# Mutating a minibinder against a Lichenicola PIN family toxin

The target was a putative toxin-antitoxin system toxin component of the PIN family, from Lichenicola.

Target sequence: MNVVIDASTIIGAALKVDSIPRQALLVTVLSHELVLSLPVFEEISEVLSRKKFARSIPEEVRTEILGMLLMSGLVVIPEETVCECRDPGDDIYLEAALAAGADVIVSSDADLLVMDPWRGIRILRPREFLELVGAGAGETT

Starting sequence of the 64-residue minibinder: MKEELLKSFLKLKKNINLEGFSPEDLRRLVRYFAEFFLKRNGSDDSEEIEELVEEILDFIKEEQ

All structures and effects on binding described here were computed rather than measured, with each outcome reflecting how a predicted interface scored.

Round 1. The mutation K11E scored about level with the starting design. Lys11, in the binder's first helix, had rested against target Met71 and formed a hydrogen bond to its backbone. Glutamate, shorter and opposite in charge, made no consistent contact with the target. Since losing both interactions had no apparent cost, they probably contributed little in this design. The starting design remained the parent sequence, the best design so far and the basis for the next mutation.

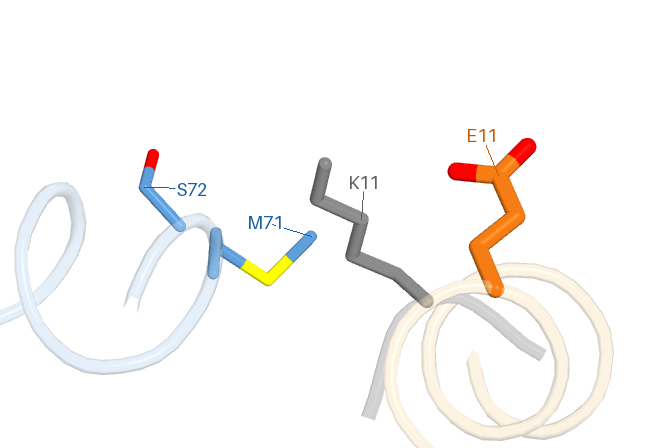
K11E beside target Met71 and Ser72, with the old side chain in gray, the new one in orange and target residues in blue. Dashes in these pictures mark polar contacts in a single prediction; the discussion ignores those that don't recur across predictions.

Round 2. L12F scored far above the parent sequence. Leu12, also in the binder's first helix, had made no lasting contact with the target, whereas phenylalanine lay against target Leu70 and Met71. Binder Asn15 also gained a hydrogen bond to the backbone of target Ser72. The larger, flat side chain likely reached a hydrophobic patch that leucine could not cover, shielding it from water. L12F was carried forward.

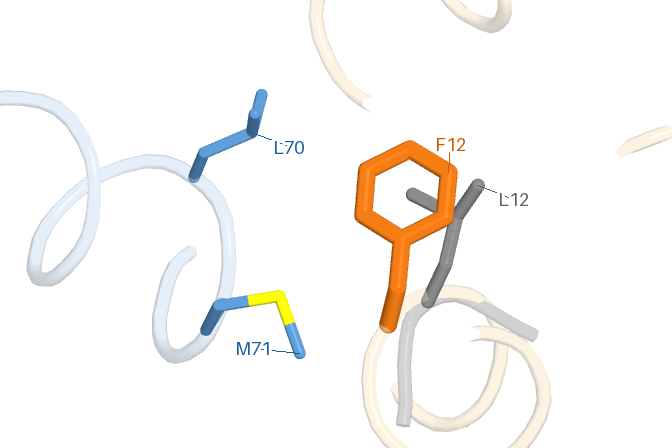
L12F shown with target Leu70 and Met71.

Round 3. With K39H, the design scored much the same as the parent sequence. Lys39, in the binder's second helix, had formed a salt bridge with target Glu59 and touched Thr63, but it also sat near the positive charge of target Arg62. Histidine kept only the Thr63 contact. A mostly neutral side chain would remove an attraction and a repulsion together, and the two may have cancelled. Lys39 stayed.

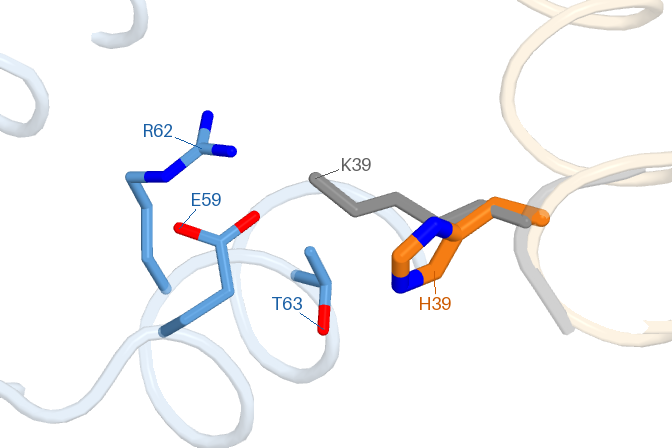
K39H near target Glu59, Arg62 and Thr63.

Round 4. F33I came in far below the parent sequence. In the binder's second helix, Phe33 had leaned on target Met71, while isoleucine only grazed target Leu70. The effects spread to other binder residues: Phe37 picked up a contact with Met71, Lys11 lost its own, and Phe36 came away from Leu70. Isoleucine is hydrophobic too, so the loss probably reflected the reach and shape of the missing ring. The mutation was dropped.

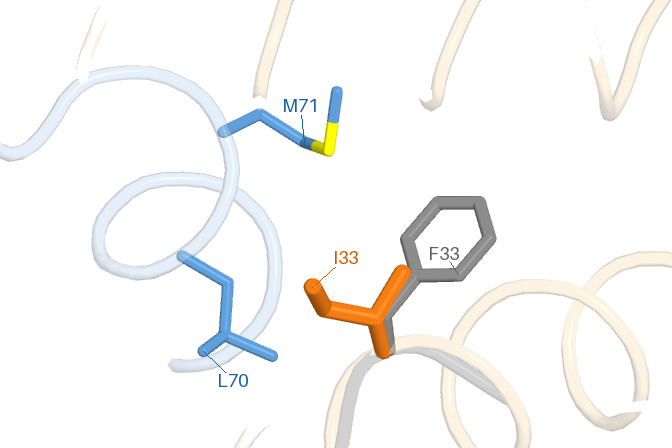
F33I with target Leu70 and Met71.

Round 5. F33A also scored far below the parent sequence. Alanine's methyl group hardly reached target Leu70, and again binder Phe36 lost Leu70 while binder Phe37 met target Met71. Binder Asn15 traded its hydrogen bond to the backbone of target Ser72 for bonds to the backbones of Met71 and Val75. These polar contacts apparently could not make up for removing a large side chain from the hydrophobic cluster, and Phe33 was retained.

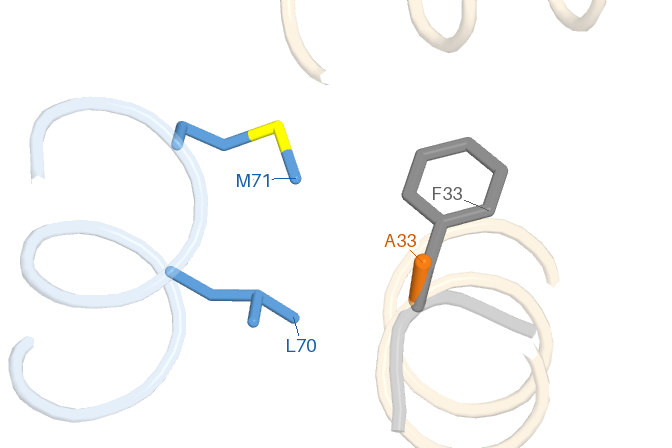
F33A with target Leu70 and Met71.

Round 6. R28K scored neither clearly above nor clearly below the parent sequence. Arg28, in the binder's second helix, had formed a salt bridge with target Glu42, and lysine preserved it. Elsewhere, binder Asn15 gained a hydrogen bond between its backbone and that of target Val75. Either positive side chain seemed an adequate partner for the glutamate, with no evident need for arginine's broader charged group. The parent sequence kept Arg28.

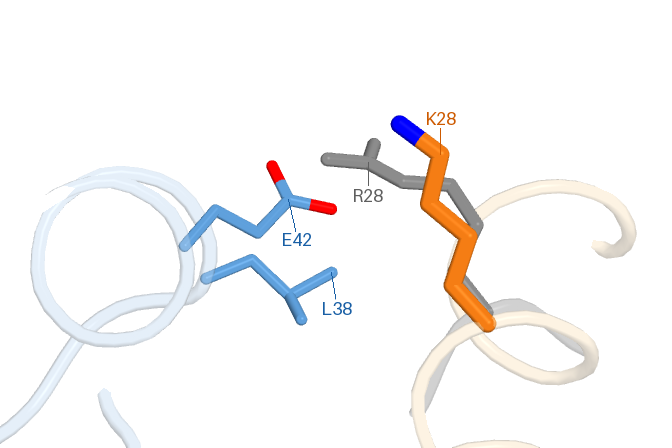
R28K alongside target Leu38 and Glu42.

Round 7. The F12I design fell far below the parent sequence. Phe12 had spanned target Leu70 and Met71, but isoleucine reached only Met71. Binder Lys11 and Phe33 both lost contact with that methionine, although binder Phe37 gained it, and binder Asn15 lost its hydrogen bond to target Ser72. As with the original leucine, a branched aliphatic side chain appeared too small to cover the patch. F12I was set aside.

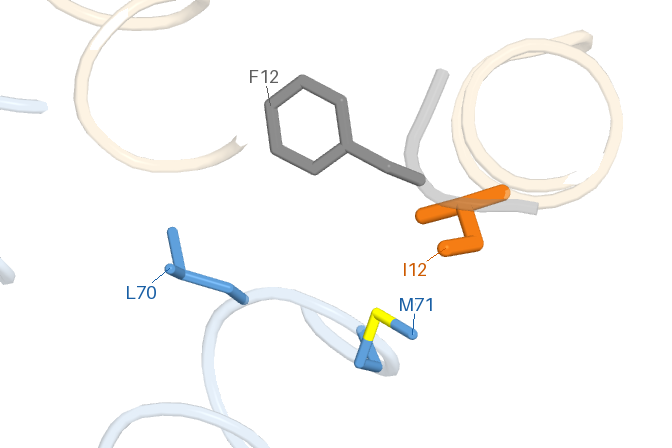
F12I beside target Leu70 and Met71.

Round 8. Y32M scored far below the parent sequence. From the binder's second helix, Tyr32 had contacted target Leu38, Phe41, Glu42 and Leu70 and formed a hydrogen bond to Glu42. With methionine, the binder could not be placed reliably on the target, so there were no trustworthy new contacts to compare. A flexible side chain with neither a ring nor a hydrogen bond donor may have been unable to anchor this part of the interface. The mutation was not kept.

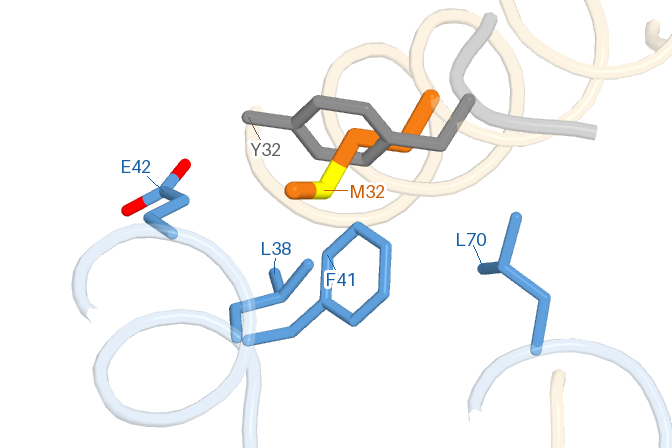
Y32M with target Leu38, Phe41, Glu42 and Leu70.

Round 9. Y32H scored above the parent sequence. Histidine retained tyrosine's contacts with target Phe41, Glu42 and Leu70, including a hydrogen bond to Glu42, and gave up the contact with Leu38. Set beside the methionine result, this suggested that the site favored a ring able to donate a hydrogen bond. The smaller ring may have fitted more comfortably, but the contacts alone did not explain its advantage over tyrosine. Y32H joined L12F in the parent sequence.

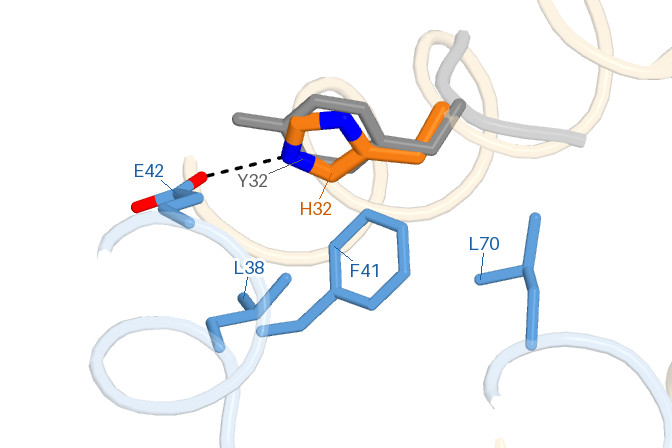
Y32H with target Leu38, Phe41, Glu42 and Leu70.

Round 10. I16V left the score about where it had been. Ile16, in the loop after the binder's first helix, had rested on target Val75, and valine did the same with one carbon fewer. Neighboring binder Asn15 gained a contact with target Gly73 and hydrogen bonds to the backbones of Met71 and Val75. Extra contacts in a model therefore did not necessarily mean stronger predicted binding. Ile16 remained in place.

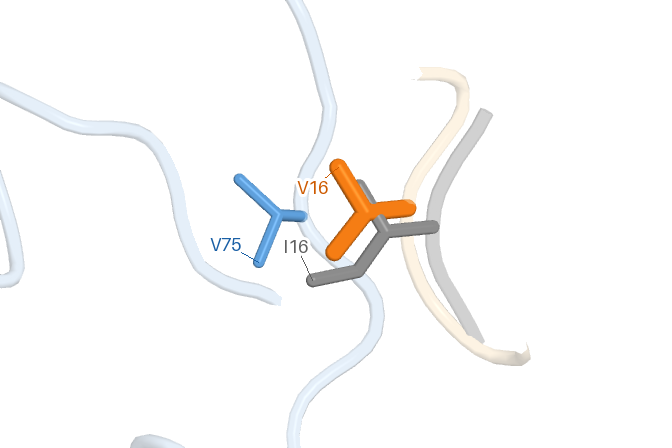
I16V next to target Val75.

Round 11. With G20V, the design scored below the parent sequence. Gly20, in the same binder loop, had only brushed target Ile77, and valine made fuller contact with it, so the contacts did not account for the decline. Glycine can adopt backbone angles that are unfavorable for valine, and strain in the loop may have outweighed the added hydrophobic contact. Gly20 was kept.

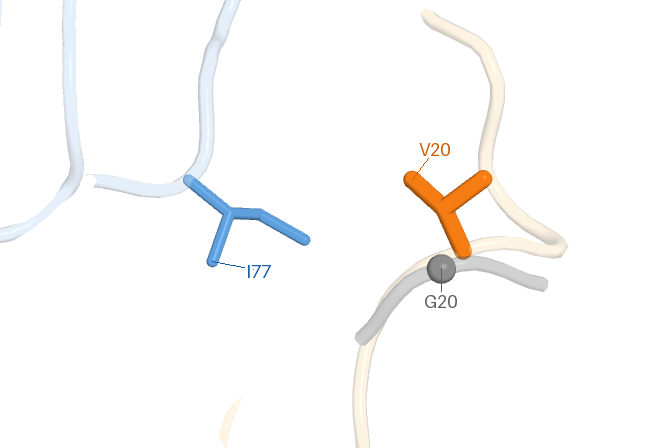
G20V next to target Ile77.

Round 12. D44S scored on a par with the parent sequence. Asp44 sat in a binder loop and made no persistent contact with the target, and neither did serine. Removing a negative charge away from the interface seemed to matter little to predicted binding, and the parent sequence was left unchanged.

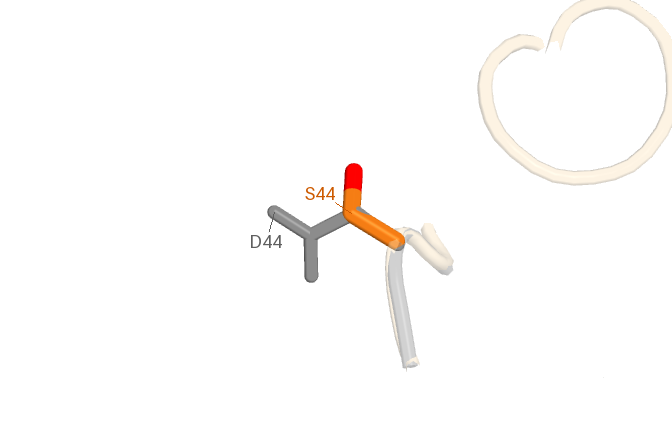
D44S, with no target residue near enough to be drawn.

Round 13. F33V put the design far below the parent sequence. Where Phe33 had sat against target Met71, valine only skimmed Leu70 and Met71. Binder Lys11 lost its contact with Met71, and binder Phe36 again lost Leu70. Isoleucine, alanine and valine had now all produced that loss at Phe36, suggesting that the Phe33 ring both touched the target and helped seat its neighbors. F33V was discarded.

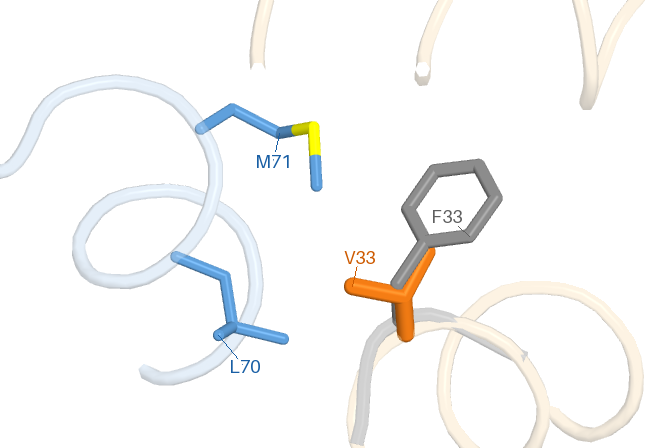
F33V with target Leu70 and Met71.

Round 14. The F21W design scored below the parent sequence. Phe21, in the loop between the binder's first two helices, had lain against target Leu38, Val75 and Ile77. Tryptophan touched the same residues, leaving the result unexplained by contacts. Its bulkier double ring, which carries a polar NH group, may have suited this nonpolar surface less well. Phe21 stayed.

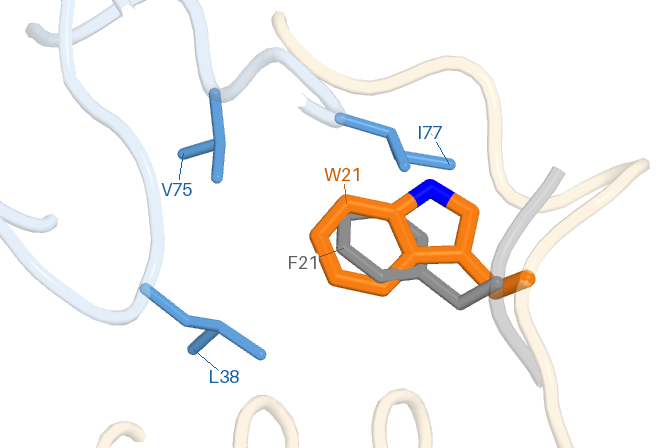
F21W among target Leu38, Val75 and Ile77.

Round 15. F12H scored far below the parent sequence. Histidine lost phenylalanine's hold on target Leu70 and Met71 and found no stable contact in its place. Binder Lys11 lost Met71 and binder Lys39 lost target Thr63, while binder Phe33 and Phe36 gained Leu70 and Thr63 respectively. A ring alone was apparently not enough. Histidine had a glutamate partner at position 32, but here it was probably too small and polar for a leucine and methionine surface. Phe12 was retained.

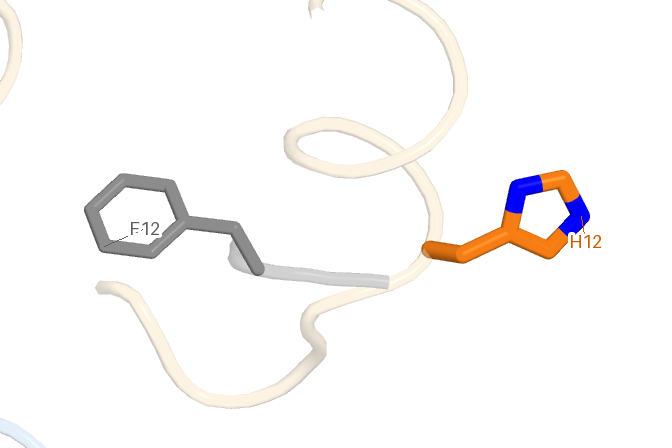
F12H, with the old binder laid onto the new pose and no target residue near enough to be drawn.

Round 16. F12E likewise landed far below the parent sequence. Glutamate made only glancing contact with target Met71 and none with Leu70. Binder Lys11 again lost Met71, and binder Phe33 gained Leu70. Burying a charge against nonpolar side chains is costly because nothing replaces the water around it, which likely made glutamate a poor substitute for phenylalanine. The mutation was dropped.

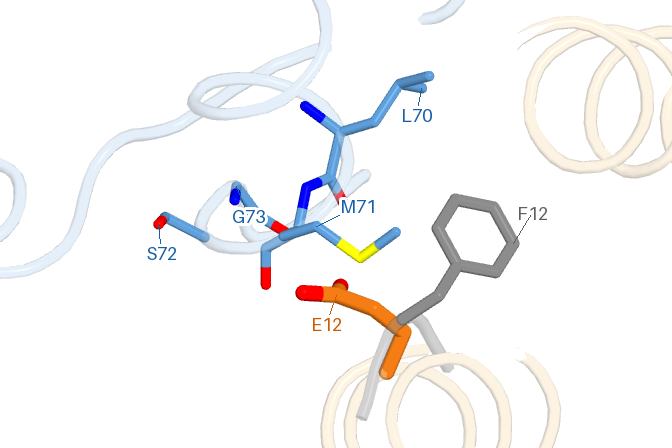
F12E with target Leu70, Met71, Ser72 and Gly73, the old binder laid onto the new pose.

Round 17. K11R scored roughly even with the parent sequence. Binder Lys11 had rested against target Met71, and arginine, also long and positively charged, kept that contact. Together with the glutamate result in the starting design, this suggested that position 11 was tolerant, despite sitting next to the sensitive position 12. Lys11 was left as it was.

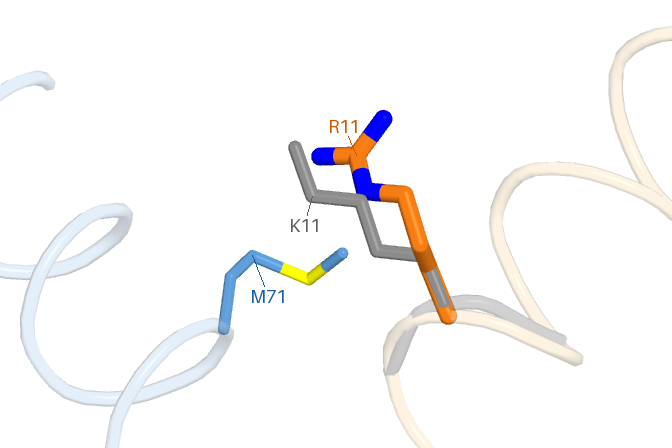
K11R beside target Met71.

The best design carried L12F/Y32H. It scored far above the starting design, and its interface was predicted with confidence.

Final sequence: MKEELLKSFLKFKKNINLEGFSPEDLRRLVRHFAEFFLKRNGSDDSEEIEELVEEILDFIKEEQ

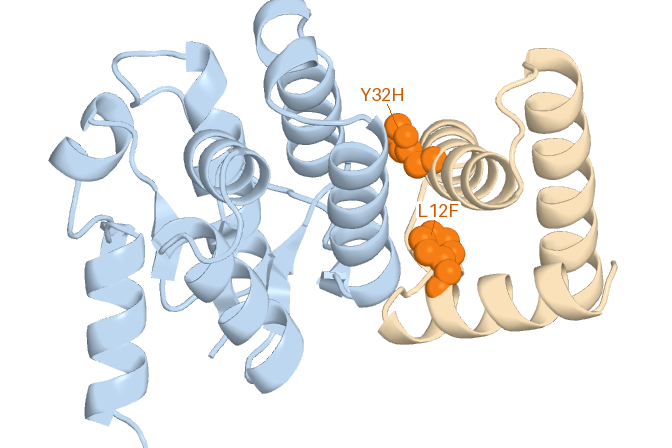
The whole final complex, with the target in pale blue, the binder in pale orange and the side chains changed by L12F/Y32H as orange spheres.

Against this target, the predictions favored a binder that covered target Leu70 and Met71 with large, nonpolar rings. Binder Phe12 and Phe33 appeared to carry this part of the interface, alongside Phe36, which was never mutated. Every alternative tried at positions 12 and 33 scored far below phenylalanine. At binder position 32, the predictions favored a ring that could form a hydrogen bond to target Glu42 while touching Phe41 and Leu70, with histidine above tyrosine and methionine far below both. In the binder loop facing target Leu38, Val75 and Ile77, they preferred phenylalanine to tryptophan at position 21 and glycine to valine at position 20.

Other binder positions allowed more freedom. Arginine or lysine at position 28 paired with target Glu42, isoleucine or valine at position 16 covered target Val75, and the mutations tried at positions 11, 39 and 44 made little difference. For predicted binding, the changes to avoid were smaller, polar or charged side chains at position 12, smaller aliphatic ones at position 33, loss of the hydrogen-bonding ring at position 32, and added bulk at positions 20 and 21.